Editing a nanobody against UPF0102 protein D5R97_07635

The starting design is a nanobody (VHH) modelled against UPF0102 protein D5R97_07635, from Bacillota. Every structure and outcome here reflects a model's prediction, and nothing was measured in a laboratory.

Target sequence: MALLPFIGIHLTGMGGIQKQVIDRKQVGRVGEREARAYLVKEGYNICDENYTCNKGEIDFVAWDKECLVFIEVRALRSSLNFGKPFESVNWEKQKKLILLSQIYMHYKKISDCSVRFDVVSVLLDESLNLKEIELIKNAF

Starting nanobody: QVQLVETGGGLVQPGGSLRLSCTASGFTFSLYFMTWYRQAPGKQRELVAVILVGNGRTNYTDSVRGRFTISRDNTKNMVYLQMNSLKPEDTAVYYCNVPIFSSWGQGTQVTVSS

A model of the two together, with the target as the first chain:
């Protein structure tokens, strides 16, 4: 009889692959929600969210005064990441966002402005509550 | 159409320097990011450096950071790559490009040999 309770408990918790995928998507959505609120608080004027084209996606496009800013959100869920220093966006991600920003500006017919790339780092606890948020201007 | 012409390559000893130039035409130069790519024999083309519009902010792949400098002159429609402290692994054909366009010039050969 003890084995049946274990099996029942394991069955309710053993959607591991589907739960992992859902958790990652949910972490991303919560991270973007927290980033959005933070960017507005910091005075950014968000003009686009989740801009998508065949080359990829830009999380946020915003004006910080006269500067057009392309923003990458990095959301993590881990109790082990508390206090860790921010790591730079790797070169492959930098290249992709640079390409996407030029696509965005070309098709939106935006010109004659300075351009910047910012990162919002969002750390969530296991319950997806905000633990830490950091805006890194000119991240690359 | 978009035309990109690279010059300034050559043979140089390790530790030497070269300055590459790229003349651009067929588009409004000042509105676009400019890039340098390189392609070594048997390898894929890789992005080396980028220079943005406006304030001219730059970025580089790690293997060249601190040694290479990209710059642009919007009045001459030119982009440059100053390459210092050259190493044999910098040997490649170098191309300038605009990320959104798929036009490529012939490139300019850089050879660093001891």
């Amino acid at each position: 009889m003890a084995l049946l309770p274990f099996i029942g408990i394991h069955l309710t918790g053993m959607g591991g692959i589907q739960k992992q995928v859902i958790d990652r998507k949910q972490v991303g959505r919560v991270g973007e929600r927290e980033a959005r609120a933070y960017l507005v608080k910091e005075g950014y004027n968000i003009c686009d969210e989740n801009y998508t084209c065949n080359k990829g996606e830009i999380d946020f496009v915003a004006w910080d005064k006269e500067c057009l800013v392309f923003i990458e959100v990095r959301a993590l869920r881990s109790s082990l990441n508390f206090g860790k220093p921010f790591e730079s966006v790797n070169w492959e991600k930098q290249k992709k966002l640079i390409l996407l920003s030029q696509i965005y500006m070309h098709y939106k017919k935006i010109s004659d402005c300075s351009v910047r790339f910012d990162v919002v780092s969002v750390l969530l606890d296991e319950s997806l509550n905000l633990k830490e948020i950091e805006l890194i201007k000119n991240a690359f | 159409q978009v035309q990109l012409v690279e010059t300034g390559g050559g043979l140089v000893q390790p530790g030497g320097s070269l300055r590459l130039s790229c003349t651009a035409s067929g588009f409004t130069f000042s509105l676009y990011f400019m890039t340098w790519y390189r392609q070594a024999p048997g390898k894929q083309r890789e992005l080396v450096a980028v220079i943005l519009v406006g304030n001219g902010r730059t970025n580089y792949t790690d293997s060249v950071r601190g040694r290479f400098t990209i710059s642009r002159d919007n009045t001459k429609n030119m982009v440059y790559l100053q390459m210092n402290s050259l190493k044999p692994e910098d040997t490649a054909v170098y191309y300038c490009n605009v990320p959104i366009f798929s036009s490529w010039g012939q490139g300019t050969q850089v050879t660093v040999s001891s």

Residues are numbered sequentially along each chain, without an antibody scheme. The binder's Tyr32 and Phe33 (CDR1) and Pro99 and Ile100 (CDR3) lie against a helical stretch of the target from Ile98 to His106. CDR2 reaches target Ser114, Phe117, Asn138 and Phe140, while framework residues Leu47 and Thr61 meet target Trp91. Each step edits the working design, the best binder so far.

1. What do L52F and N55D do in CDR2, where Leu52 rests on target Phe117 and Asn55 on target Ser114? The modelled interface improves, and both edits are kept. Phe52 reaches target Ile98 as well as Phe117, and Asp55 makes a backbone hydrogen bond with Ser114, though binder Arg57 leaves target Asn138. The ring may fill the hydrophobic patch better, but either edit could be responsible.

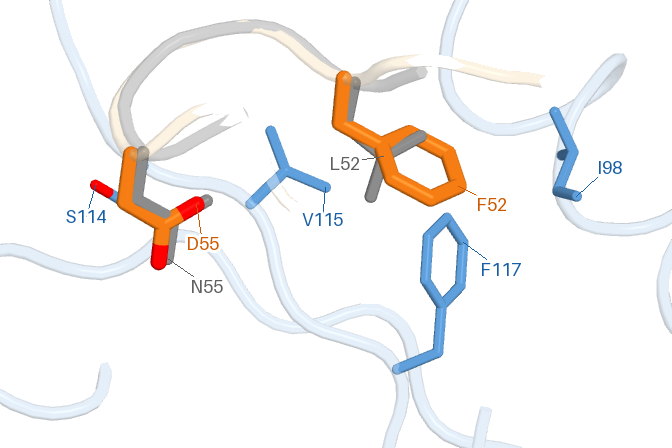
L52F and N55D, with old side chains gray, new ones orange, and target Ile98, Ser114, Val115 and Phe117 blue. Only one of the repeated predictions is pictured each time, with dashes for its possible hydrogen bonds; the description keeps to bonds found in a majority of the models.

2. What about D55Q and I100Y, when Asp55 bonds to target Ser114 and Ile100 lies against target Gln102, Ile103 and His106? The variant ranks worse and is dropped. Tyr100 keeps those contacts and adds a hydrogen bond to His106, but Gln55 only grazes Ser114, and binder Pro99 leaves target Leu99. The losses seem to outweigh the new bond.

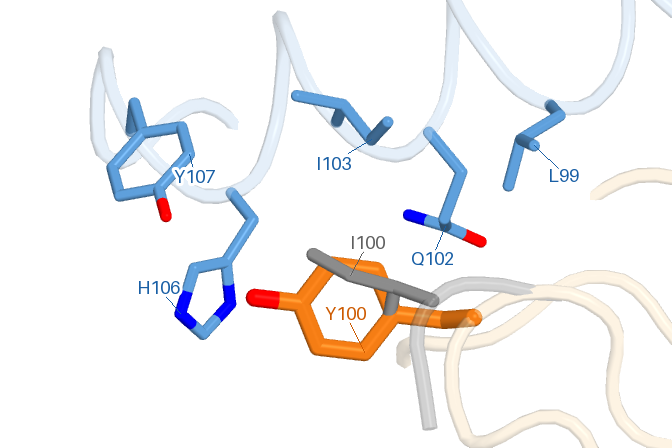
I100Y beside target Gln102, Ile103 and His106.

3. Binder Gly54 brushes target Cys113 and Ser114, and Pro99 sits on target Leu99 and Gln102, so how do G54R and P99V fare? Predicted affinity is far lower, and the working design stands. The model cannot place the variant reliably, so no contacts explain this. Glycine's flexibility or proline's rigidity may help shape these loops.

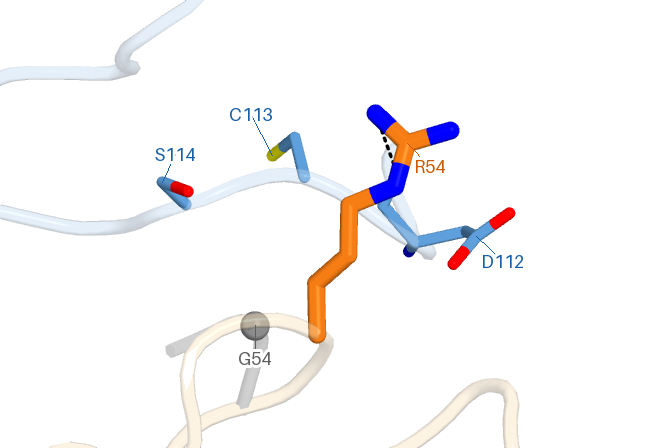
G54R beside target Asp112, Cys113 and Ser114.

4. What follows from L31S in CDR1 and V53T in CDR2, where Leu31 skims target Ser111 and Val53 skims target Met105 and Cys113 to Val115? The design ranks far better, and both edits carry forward. Ser31 makes only light contact, but Thr53 and the backbone of binder Gly54 both hydrogen-bond to the backbone of Cys113. Binder Arg57 trades its bond to target Phe140 for contact with target Arg116. Threonine keeps valine's shape while offering a hydroxyl, which plausibly anchors the loop, though the two edits are not tested apart.

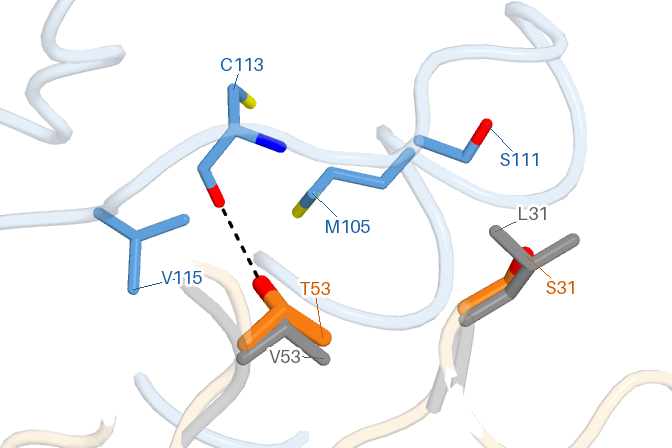
V53T and L31S with target Met105, Ser111, Cys113 and Val115.

5. How do Y32I and F33G fare, given that Tyr32 contacts target Gln102 and His106, and Phe33 nestles among target Ile98, Ser101, Gln102, Met105 and Val115? By the model, this variant is far less likely to bind, and it is discarded. No dependable pose emerges. Removing both CDR1 rings probably strips away much of the packing against the helix.

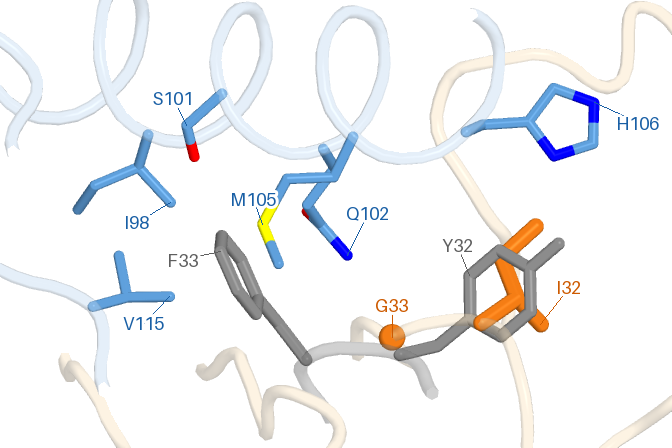
F33G and Y32I with target Ile98, Gln102, Met105 and His106.

6. What happens with T53V and R57K, where Thr53 bonds to target Cys113, and Arg57 lies against target Arg116 and bonds to target Asn138? The modelled interface deteriorates sharply, so neither edit stays. Lys57 bonds to the backbone of target Phe140, but binder positions 53 and 54 both lose their bonds to Cys113. This supports a role for the threonine hydroxyl, although lysine may share the blame.

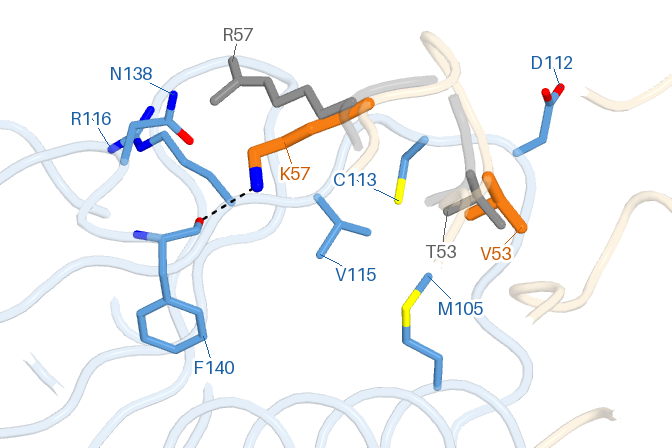
R57K and T53V with target Cys113, Arg116, Asn138 and Phe140.

7. With Tyr32 hydrogen-bonded to target His106 and Phe52 covering target Ile98, Val115 and Phe117, what comes of Y32G and F52V? The variant ranks far worse and is set aside. Its placement is uncertain, but these smaller residues presumably cannot span the surfaces the rings covered.

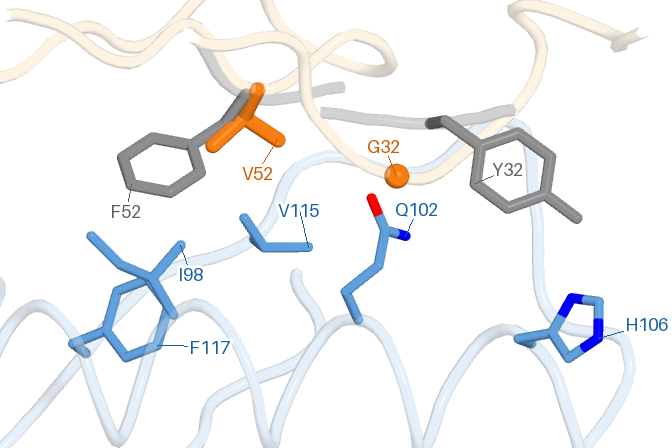
F52V and Y32G laid onto the earlier pose, with target Ile98, His106 and Phe117.

8. What do F33I and F52M do to two positions whose rings both touch target Ile98 and Val115? Predicted affinity is much lower, and the rings stay. Ile33 holds only target Gln102, Met52 loses Ile98, and binder residues 53 to 55 lose their hydrogen bonds to target Cys113 and Ser114. Hydrophobicity alone appears insufficient, and the rings' shape may also help position CDR2.

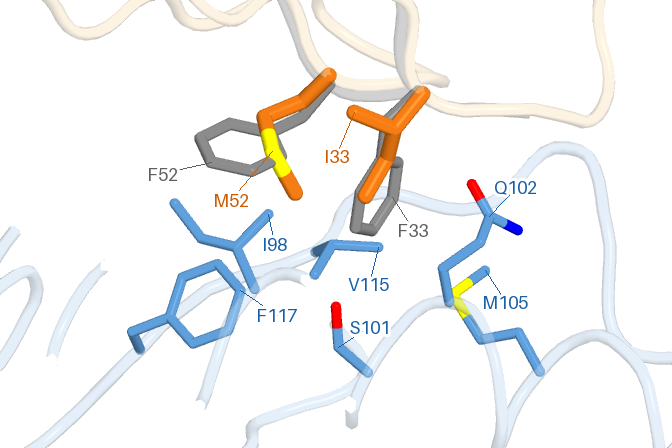
F33I and F52M with target Ile98, Gln102, Val115 and Phe117.

9. How does the design respond to D55S and I100K, with Asp55 on target Ser114 and Ile100 on target Gln102, Ile103 and His106? It ranks far worse, and both edits are dropped. The model settles on no clear arrangement. A charged lysine may suit the helix surface poorly, but the loss of aspartate could matter too.

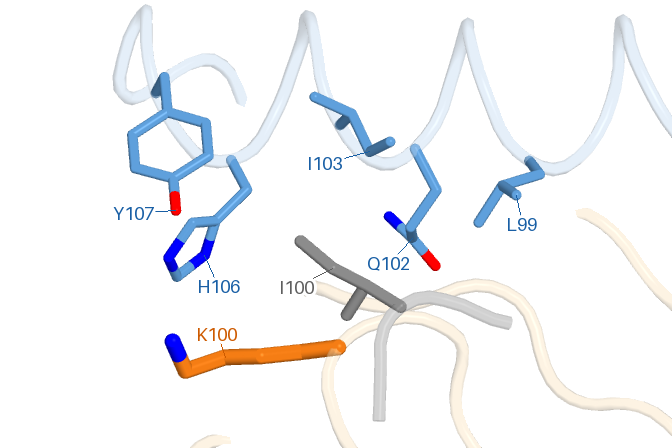
I100K laid onto the earlier pose, with target Gln102, Ile103 and His106.

10. What about Y32F and D55G, where Tyr32 hydrogen-bonds to target His106 and Asp55 to target Ser114? The modelled interface deteriorates greatly, leaving the working design unchanged. Phe32, lacking the hydroxyl, keeps only target Gln102, and Gly55 has no lasting contact. Binder Gly54 loses its bond to target Cys113, and Arg57 moves from target Arg116 to Phe140. Lost hydrogen bonds in both loops are the likely cost.

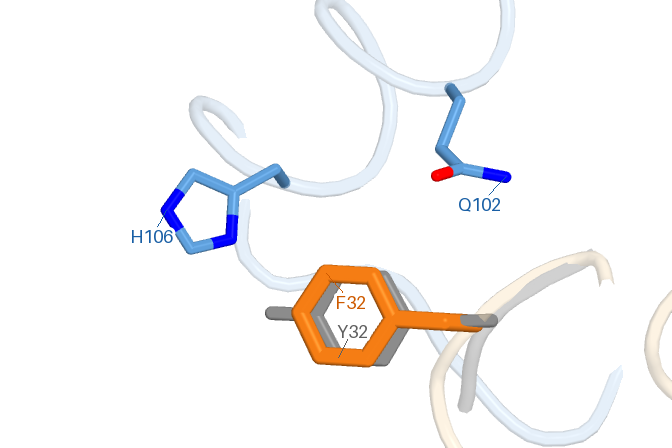
Y32F beside target Gln102 and His106.

11. Binder Phe33 and Pro99 both press against target Gln102 and its helical neighbours, so where do F33V and P99Q lead? The model finds the variant much less likely to bind, and it is not kept. There is no trustworthy pose to inspect. Valine may leave a gap, while glutamine may bring a polar group too near target Leu99.

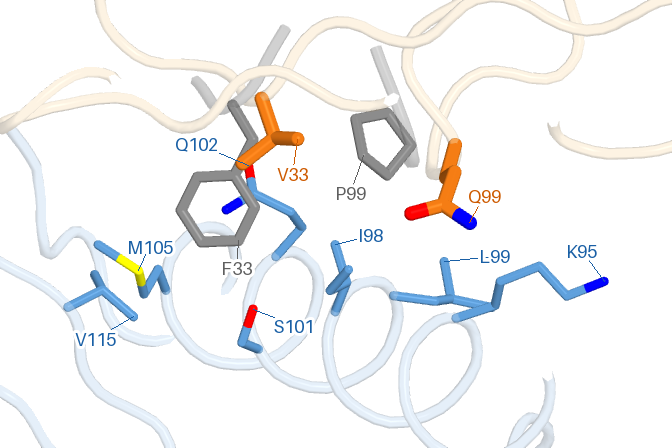
F33V and P99Q with target Ile98, Leu99, Gln102 and Met105.

12. What results from Y32T and D55I, at residues that meet target Gln102 and His106, and target Ser114, respectively? Predicted affinity is far lower, so the working design holds. The binding geometry is unresolved. Threonine has a hydroxyl but is probably too short to replace tyrosine, and isoleucine may suit the polar Ser114 poorly.

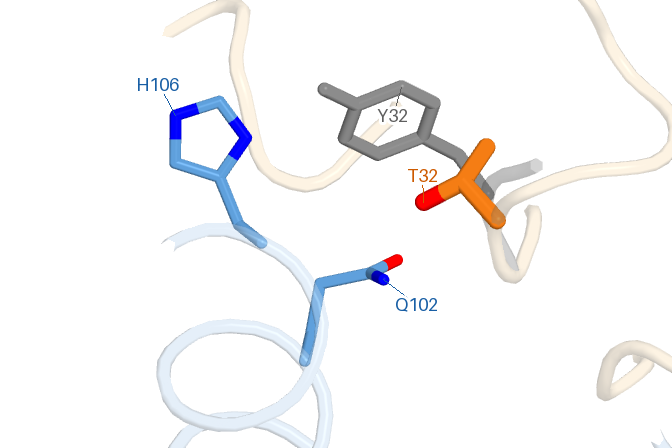
Y32T laid onto the earlier pose, with target Gln102 and His106.

13. How do S30G and R57L fare, when Ser30 in CDR1 just reaches target Asp112 and Arg57 contacts target Arg116 and Asn138? The pair ranks far worse and is discarded. Without a reliable pose the reason is unclear, though leucine's side chain cannot supply arginine's hydrogen bonds and glycine may loosen CDR1.

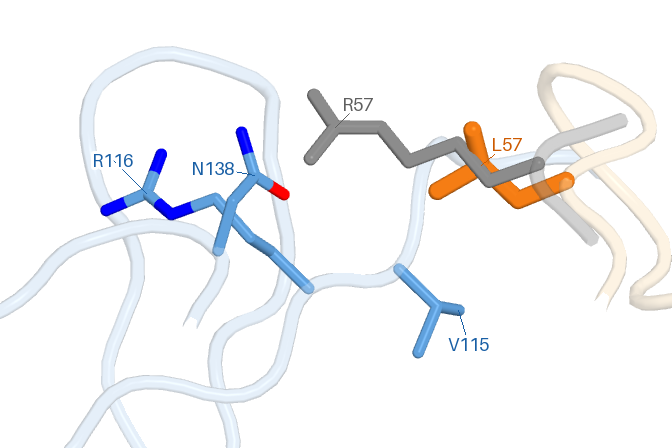
R57L beside target Val115, Arg116 and Asn138.

14. What comes of F52Y and P99L, with Phe52 on target Ile98, Val115 and Phe117, and Pro99 on target Leu99 and Gln102? Predicted affinity is higher, and both edits join the working design. Tyr52 retains Ile98 and Phe117, while the binder's new Leu99 meets the target's Ile98 and Leu99. Binder Phe33 loses target Ser101, and Arg57 its bond to target Asn138. A better hydrophobic match along the helix may explain the gain, though neither edit is isolated.

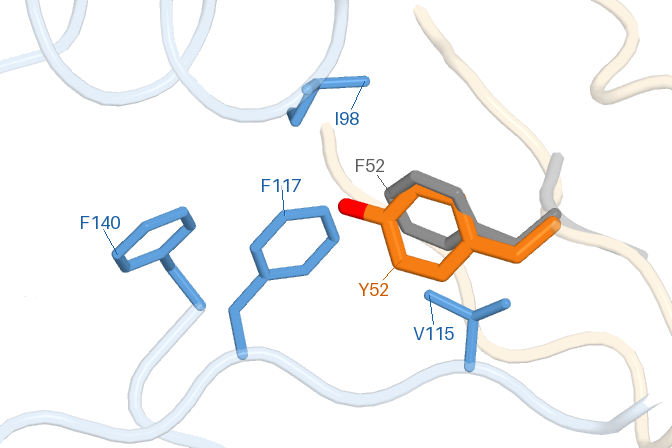
F52Y beside target Ile98, Val115, Phe117 and Phe140.

15. What do L99F and I100S do in CDR3, where binder Leu99 touches target Ile98 and Leu99, and Ile100 touches target Gln102 and His106? The modelled interface deteriorates severely, and neither is kept. The binder shifts: Phe99 lands on target Ser111, Ser100 finds no stable partner, and Tyr32 swaps its bond to His106 for bonds to target Asp112. CDR3 seems to need a close nonpolar fit to hold its place.

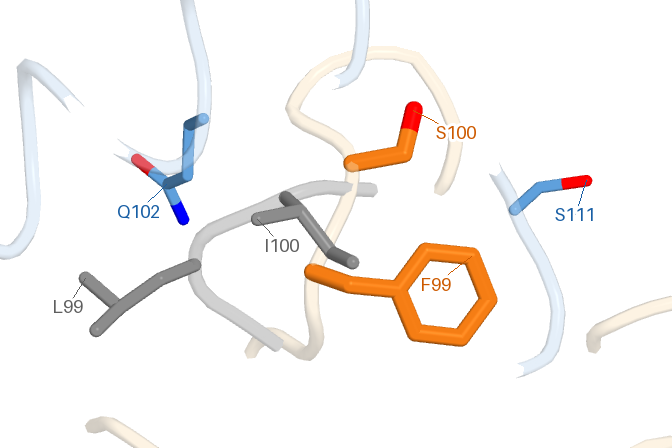
L99F and I100S with target Gln102 and Ser111, the old binder laid onto the new pose.

16. With Gly54 bonded backbone to backbone with target Cys113, and Arg57 beside the similarly charged target Arg116, what follows from G54E and R57E? By the model, binding is far less likely, and the edits are dropped. No convincing pose is found. Glutamate at 57 could in principle attract Arg116, but at 54 it may strain the loop or repel target Asp112.

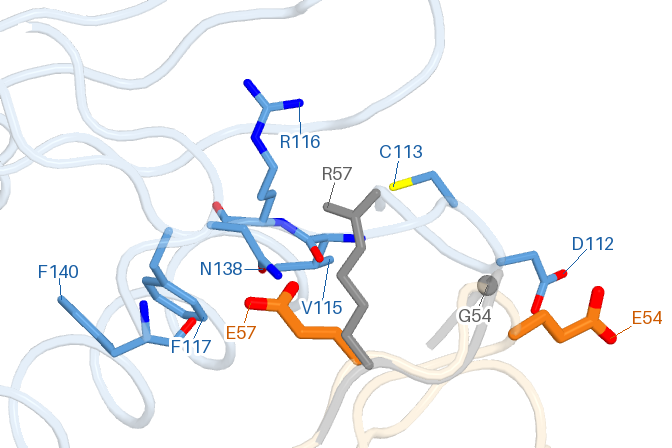
R57E and G54E laid onto the earlier pose, with target Asp112, Cys113 and Arg116.

17. How do F33M and T53Y fare, where Phe33 sits among target Ile98, Gln102, Met105 and Val115, and Thr53 bonds to target Cys113? The variant ranks far worse, and the working design remains. Its position on the target is uncertain. Methionine lacks the flat ring, and tyrosine is probably too long to put its hydroxyl where threonine's was.

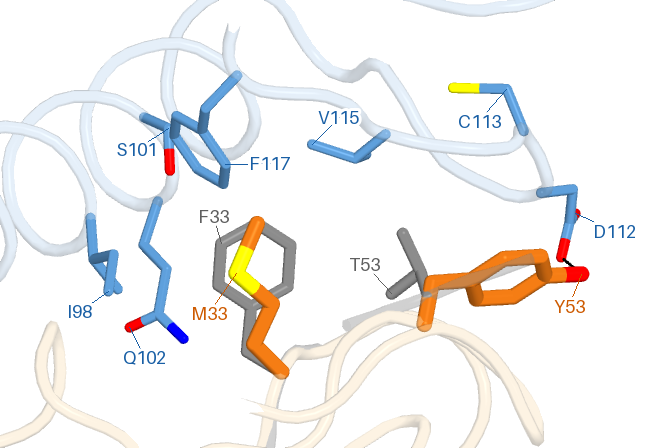
F33M and T53Y with target Ile98, Gln102, Cys113 and Val115.

The best design overall comes from step 14 and carries L31S, L52Y, V53T, N55D and P99L. It ranks far better than the start, and its interface is predicted with confidence.

Final nanobody: QVQLVETGGGLVQPGGSLRLSCTASGFTFSSYFMTWYRQAPGKQRELVAVIYTGDGRTNYTDSVRGRFTISRDNTKNMVYLQMNSLKPEDTAVYYCNVLIFSSWGQGTQVTVSS

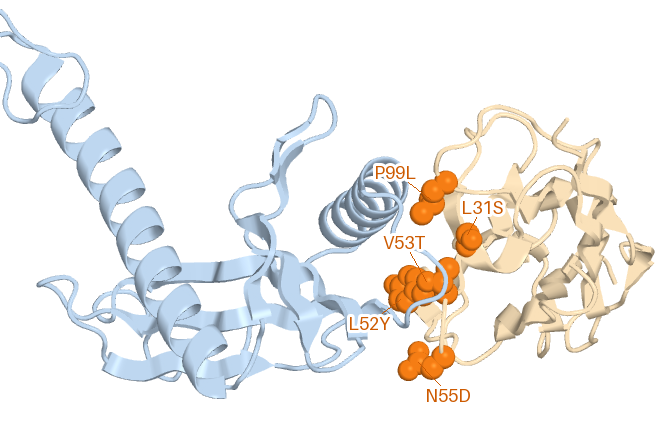
The final complex, with the target pale blue, the binder pale orange and side chains that differ from the start as orange spheres.

The predictions favor a binder that covers the target's helix and neighbouring strand with aromatic and aliphatic side chains. That means Phe33 against target Ile98, Gln102, Met105 and Val115, Tyr32 bonding to target His106, and a ring at 52 over target Ile98 and Phe117. Leucine at binder position 99 and isoleucine at 100 complete the packing. Along target Cys113 and Ser114, the predictions favor hydrogen bonds from the compact Thr53, Gly54 and Asp55, with Arg57 retained despite the nearby target Arg116.

Because every step pairs two edits, these preferences are inferences. They argue against removing the rings at binder positions 32, 33 and 52, adding bulk at 53 or 54, replacing Asp55 or Arg57, and putting a polar or charged side chain at 100.